User: The target is an AraC-like DNA-binding protein from Advenella incenata: MFRSGSEADADSTGFTNGVNPSDHCLAGRVPNKQRQARHKLYTDITLWLYLNFGEASLTGTKVAQQFHISVRTLHKLFHEFNDSATFASFLNDIRMRNARNMLRDSLLGHLSVGDIGWLCGFSDSAHFGKVFKKYHSITPGQMRNRAHGDDEPEASC
The starting binder is a nanobody: QVQLQESGGGLVQAGGSLRLSCAASGIIYGVNQMAWYRQTPGKQRERIAIIYVQGLAYYVDSVKGRFTISRDDAKNTMYLQMNSLIPEDTAVYYCNLLTLTPPEDEEFWGRGTQVTVSS

Predicted starting complex, target first:
Amino acid sequence: MFRSGSEADADSTGFTNGVNPSDHCLAGRVPNKQRQARHKLYTDITLWLYLNFGEASLTGTKVAQQFHISVRTLHKLFHEFNDSATFASFLNDIRMRNARNMLRDSLLGHLSVGDIGWLCGFSDSAHFGKVFKKYHSITPGQMRNRAHGDDEPEASC
Amino acid sequence: QVQLQESGGGLVQAGGSLRLSCAASGIIYGVNQMAWYRQTPGKQRERIAIIYVQGLAYYVDSVKGRFTISRDDAKNTMYLQMNSLIPEDTAVYYCNLLTLTPPEDEEFWGRGTQVTVSS
């Protein structure tokens, strides 16, 4: 009820809602309840992503559905509360940091590079390797070899 | 401000069991890895078990089959079920949480709880 009306009004103004000179002065003394609710929703979404990044089909549509919001609202929440990352780049960052830590962990040495990619939400090991190298500047195999003291050249994947 | 509290340690006879708990207070965003470490006097702290957010758990050989790590993400609590305890398991046990959030990873440690296994 309140949220559906608020979301529609927020989208129609073209300026940040609540950035009226008079409203800004009042907002500076009293928290904006609608903004606090959006911030809580953003926080809940990001916490959920930290727990669920391993699902390969985790798209903006699926996340929006999980939280009963539109994809547009999802993207607006990231724009409002995390101007250094989009939804997609935020999810990729979680996946790449987890993959690095799993590759570096000697207790997981029995898992292939592809297995770790799969656990981090990648269904295609070649794609995982490309995204990983772009993010970390070395291949997953190279990351593992450096962490385990294995000086094997030409670790590919 | 995050604080970790271990509980469940104490004195137990060989062959016995203990269940350790590690509860986090405060707001923690994105706990990706949880682990148990132990330390005997004069030795380096050793990781003995780890559980990833995907639910996968791994153990060092000395505890494999006897210890079981688990996590309850809704309560930000981690458990270590220790069965078939032997005197060599006597140590201070520490819980460890790792968040993988930008810009830096954050690591949190508990104060430790003493486990003493008598023969």
Where do they meet?

Reply: On a largely helical target surface combining hydrophobic residues, including Tyr50, Phe53, Ile94 and Leu108, with polar Arg97, Asn101 and Asp105. Numbering is sequential along each chain, not an antibody scheme. All structures and binding effects here are computed estimates, untested by experiment. Each variant is compared with the template, the best design so far.

User: Does binding survive mutating binder valine 31 to aspartate and leucine 100 to tyrosine?

Reply: No, predicted binding weakens sharply. Binder Leu100 rests against target Arg97, Asn98 and Asn101 in the template, while Val31 has no stable contact. The variant cannot be placed reliably, so contacts cannot explain the loss.

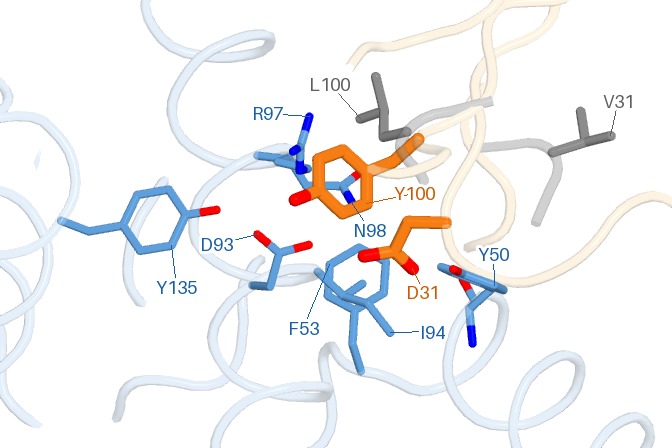
Leucine 100 to tyrosine and valine 31 to aspartate, overlaid on the template's pose with target Tyr50, Ile94 and Arg97 (old side chains gray, new orange, target blue). Only one of the repeated predictions is pictured each time, with dashes for its possible hydrogen bonds; some don't hold up in repeat predictions, and the text doesn't count them.

User: Should tyrosine 52 to valine with tyrosine 58 to histidine bind worse than the template?

Reply: Yes, it is predicted to be worse. Binder Val52 keeps target Met102 but loses Leu108 and the hydrogen bond to Asp105. Binder His58 gains a hydrogen bond to target His110 but releases Leu107. Reduced coverage may be the cost.

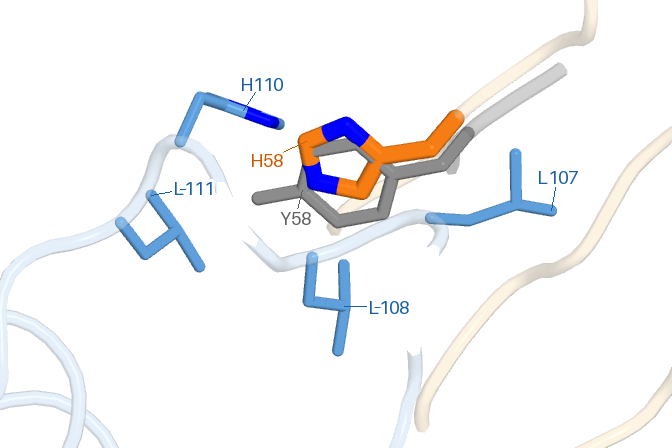
Tyrosine 58 to histidine, with target Leu107, Leu108 and His110.

User: What happens with asparagine 32 to methionine and proline 103 to serine?

Reply: Predicted binding increases, making this the template. Binder Met32 extends its contact from target Asn98 to Asn101. Ser103 drops proline's backbone hydrogen bond to target Arg97, but binder Thr101 forms one. Binder Leu100 now meets target Tyr50 and Ile94, plausibly a better home for a hydrophobic chain.

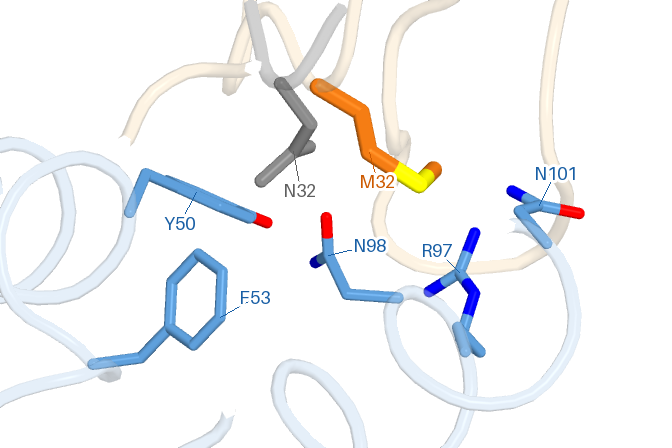
Asparagine 32 to methionine, with target Asn98 and Asn101.

User: What consequence do tyrosine 52 to phenylalanine and leucine 98 to phenylalanine have?

Reply: Modelled binding becomes weaker. Binder Phe52 still covers target Met102 and Leu108 but lacks the hydroxyl that bonds to Asp105. Binder Phe98 leans more on target Asn101, while binder Leu100 leaves target Ile94. Either loss could matter.

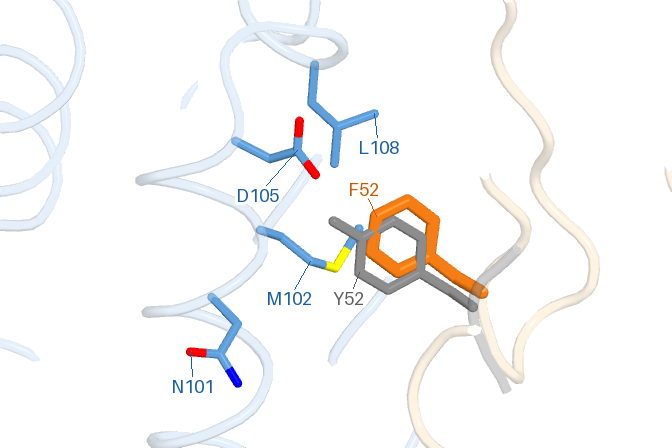
Tyrosine 52 to phenylalanine, with target Met102, Asp105 and Leu108.

User: If built, would isoleucine 50 to leucine with tyrosine 58 to aspartate beat the template?

Reply: Probably not; they are predicted to be even, so the template stays. Binder Asp58 trades packing for a hydrogen bond to target His110. As the pose shifts, binder Leu50 and Leu56 take over target Leu107 and Leu108, which may compensate.

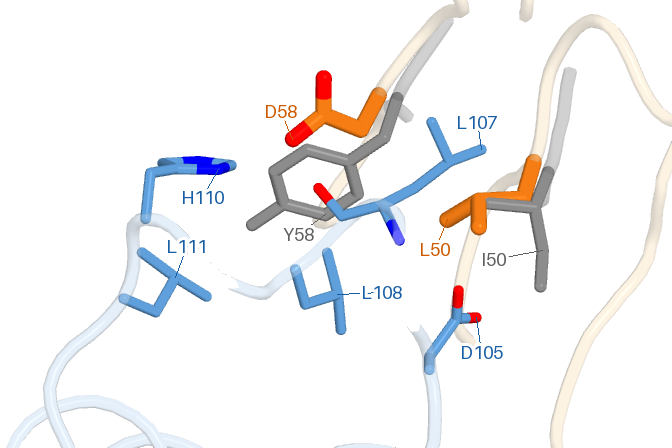
Tyrosine 58 to aspartate and isoleucine 50 to leucine, with target Leu107, Leu108 and His110.

User: Would threonine 99 to valine with leucine 100 to methionine be a step backward?

Reply: No, a predicted step forward, and both are kept. Binder Met100 retains target Tyr50, Ile94 and Arg97 and adds Asp93, suggesting that a long, flexible chain fits here. Binder residue 99 has no stable contact either way, though an indirect contribution is possible.

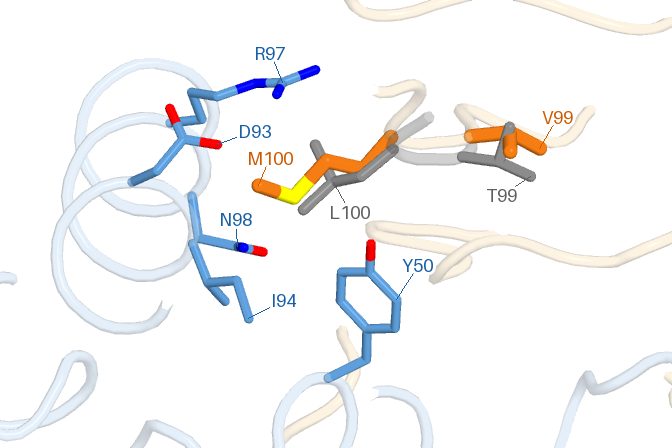
Leucine 100 to methionine and threonine 99 to valine, with target Tyr50, Asp93, Ile94 and Arg97.

User: Does binding stay intact with leucine 56 to isoleucine and aspartate 105 to arginine?

Reply: No, it is predicted to weaken. Binder Ile56 preserves contact with target Leu119. Binder Arg105 bonds to target Asn101, but forfeits salt bridges to Arg97 and Arg100 and sits near Arg104. Charge repulsion is a likely contributor.

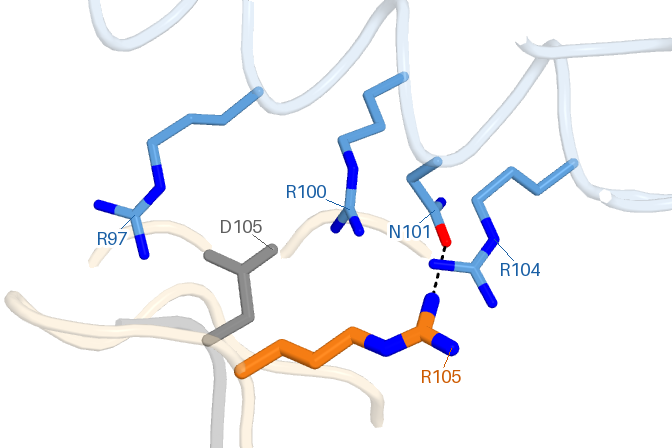
Aspartate 105 to arginine, with target Arg97, Arg100 and Arg104.

User: Should valine 31 to threonine with tyrosine 52 to arginine bind worse?

Reply: No, about the same in the predictions, and neither is kept. Binder Arg52 holds target Met102 and exchanges Leu108 and Asp105 for hydrogen bonds to Asn98 and Asn101. These may supply compensation that valine and phenylalanine cannot. Binder residue 31 still lacks a stable contact.

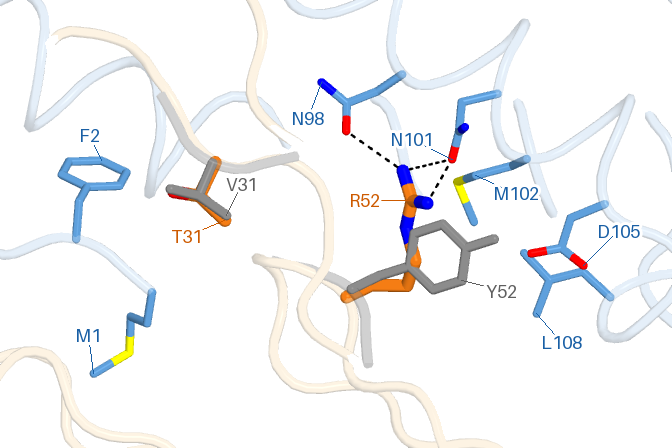
Tyrosine 52 to arginine and valine 31 to threonine, with target Asn98, Asn101 and Met102.

User: Suppose we introduce isoleucine 28 to proline and leucine 98 to threonine?

Reply: Predicted binding stays put, as does the template. Binder Pro28 loses a marginal contact with target Leu47, and binder residue 98 only grazes target Asn101 either way. Both seem peripheral.

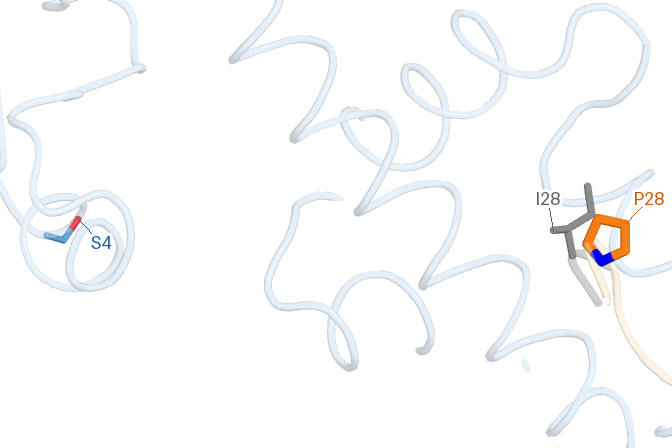
Isoleucine 28 to proline, with target Ser4.

User: What effect do valine 53 to proline and tyrosine 58 to valine have?

Reply: Predicted binding becomes stronger, and this becomes the template. Binder Pro53 keeps target Phe53 but loses Leu51; binder Val58 keeps target Leu107 and Leu108 but loses His110. Binder Leu56 switches from target Leu119 to Leu108, and binder Asp105 bonds to target Asn101. Proline might stiffen CDR2, but contacts alone do not explain the gain.

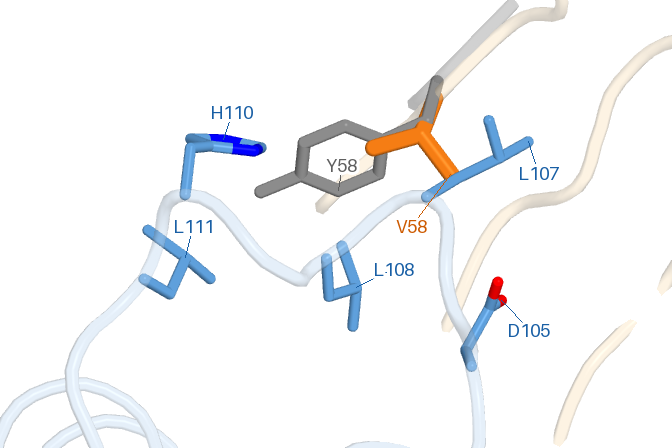
Tyrosine 58 to valine, with target Leu107, Leu108 and His110.

User: Would glycine 30 to methionine with leucine 56 to tryptophan beat the template?

Reply: Probably not; it is predicted to fall far short. Binder Met30 reaches target Tyr50, Phe53 and Ile94, and binder Trp56 adds target Leu111 and Leu119 to Leu108. Binder Asp105 loses its bond to target Asn101. The extra packing leaves so large a drop unexplained, though crowding or lost glycine flexibility is possible.

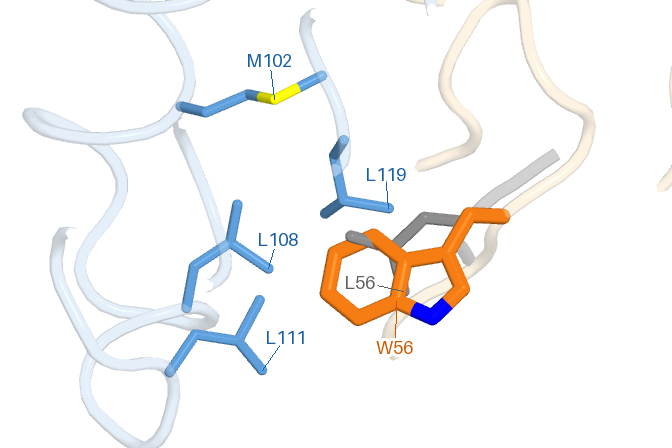
Leucine 56 to tryptophan, with target Leu108, Leu111 and Leu119.

User: Would tyrosine 29 to glycine with serine 103 to tyrosine be a setback?

Reply: No, the predictions stand still, and neither is adopted. Binder residue 29 only brushes target Leu47 and Tyr50, with or without its ring. Binder Tyr103 skims target Arg97, as serine does, plus Ser84. Size seems to matter little at these edges.

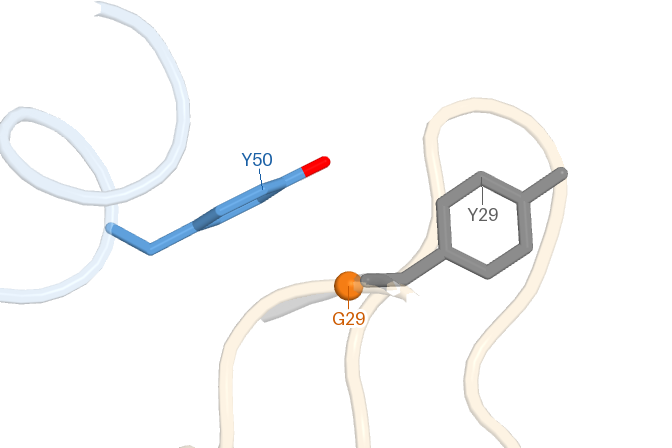
Tyrosine 29 to glycine, with target Tyr50.

User: Does binding survive methionine 32 to threonine and valine 58 to tryptophan?

Reply: Yes, predicted binding is level, so the template stands. Binder Thr32 trades target Arg97 for Tyr50, Phe53 and a hydrogen bond to Asn98. Binder Trp58 trades target Leu107 for Leu111 and Leu119. The pose shifts, and binder Tyr52 loses target Asp105 and Leu108. Gains and losses may cancel.

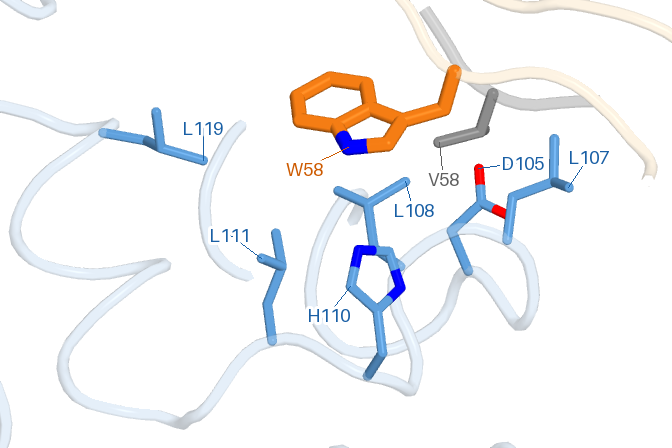
Valine 58 to tryptophan, with target Leu107, Leu108, Leu111 and Leu119.

User: Should leucine 56 to methionine with methionine 100 to glutamate bind worse?

Reply: Yes, far worse by prediction. Binder Met56 adds target Leu119 to Leu108. Binder Glu100 forms a salt bridge with target Arg97 but abandons Tyr50, Asp93 and Ile94, while binder Glu104 and Asp105 lose hydrogen bonds. The salt bridge probably cannot repay the lost packing.

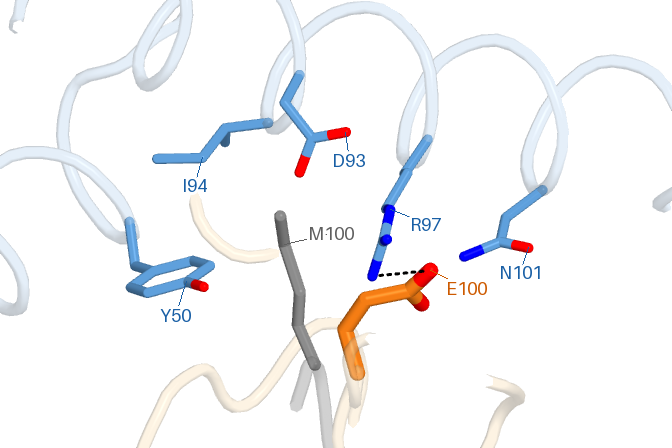
Methionine 100 to glutamate, with target Tyr50, Asp93, Ile94 and Arg97.

User: What happens with proline 53 to valine and glutamine 54 to glycine?

Reply: Predicted binding holds steady, and the template remains. Binder Val53 regains target Leu51, while Gly54 gives up target Phe53 and a hydrogen bond to the Leu119 backbone. Either the changes offset each other or neither matters much.

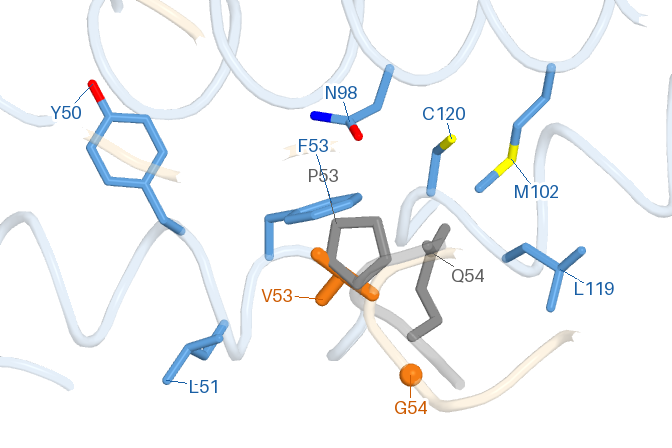
Proline 53 to valine and glutamine 54 to glycine, with target Leu51, Phe53 and Leu119.

User: What consequence do isoleucine 50 to tryptophan and threonine 101 to serine have?

Reply: Essentially none; modelled binding is unchanged. Binder Trp50 turns a faint contact with target Asp105 into a hydrogen bond and adds Leu107. Binder Ser101 keeps the backbone bond to target Arg97. The pose shifts, however, and binder Glu104 and Asp105 lose hydrogen bonds, perhaps cancelling the benefit.

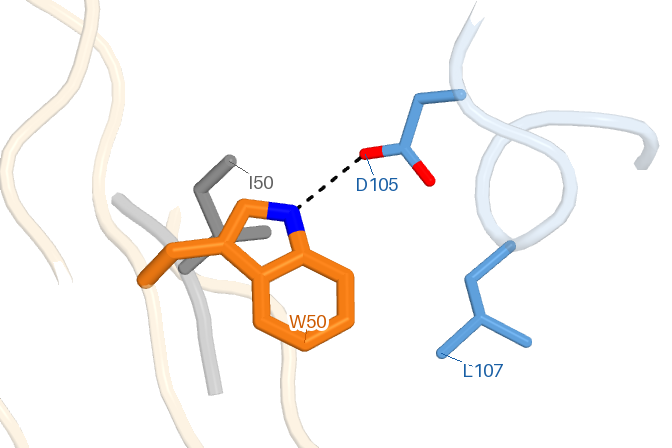
Isoleucine 50 to tryptophan, with target Asp105 and Leu107.

User: Which design is best overall, and what does this target want?

Reply: The best carries Met32, Pro53, Val58, Val99, Met100 and Ser103. It has a confidently modelled interface and is predicted to bind far better than the starting nanobody.

Its sequence is: QVQLQESGGGLVQAGGSLRLSCAASGIIYGVMQMAWYRQTPGKQRERIAIIYPQGLAVYVDSVKGRFTISRDDAKNTMYLQMNSLIPEDTAVYYCNLLVMTPSEDEEFWGRGTQVTVSS

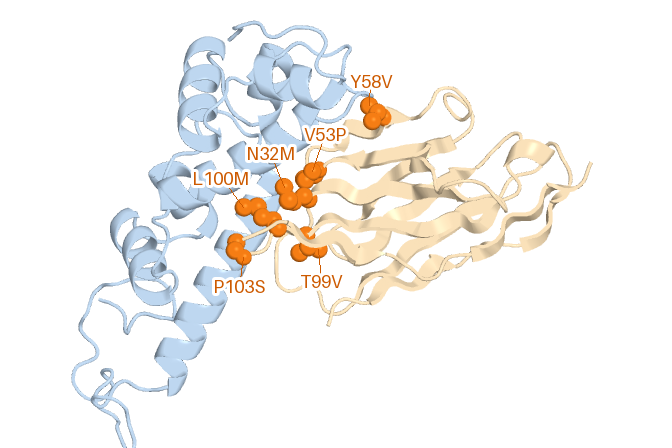
The whole final complex, target pale blue and binder pale orange, with side chains that differ from the start as orange spheres.

Because mutations come in pairs, individual preferences are inferences. In CDR3, the predictions favor a flexible hydrophobic residue at binder 100, against target Tyr50 and Ile94, and an acid at binder 105 facing target Arg97, which also bonds to the binder's backbone.

In CDR2, they favor a binder residue 52 that both covers target Met102 and makes hydrogen bonds, as tyrosine and arginine do. Modest hydrophobic residues at binder 53, 56 and 58 suffice for target Phe53, Leu107 and Leu108. Outside these loops, binder Met32 lies against target Arg97 and Asn98, and framework Arg47 pairs with target Asp105.

The predictions argue against glutamate or tyrosine at binder 100, positive charge at 105, a purely nonpolar 52, and added bulk at 30 and 56 together. More contacts alone do not bring stronger predicted binding.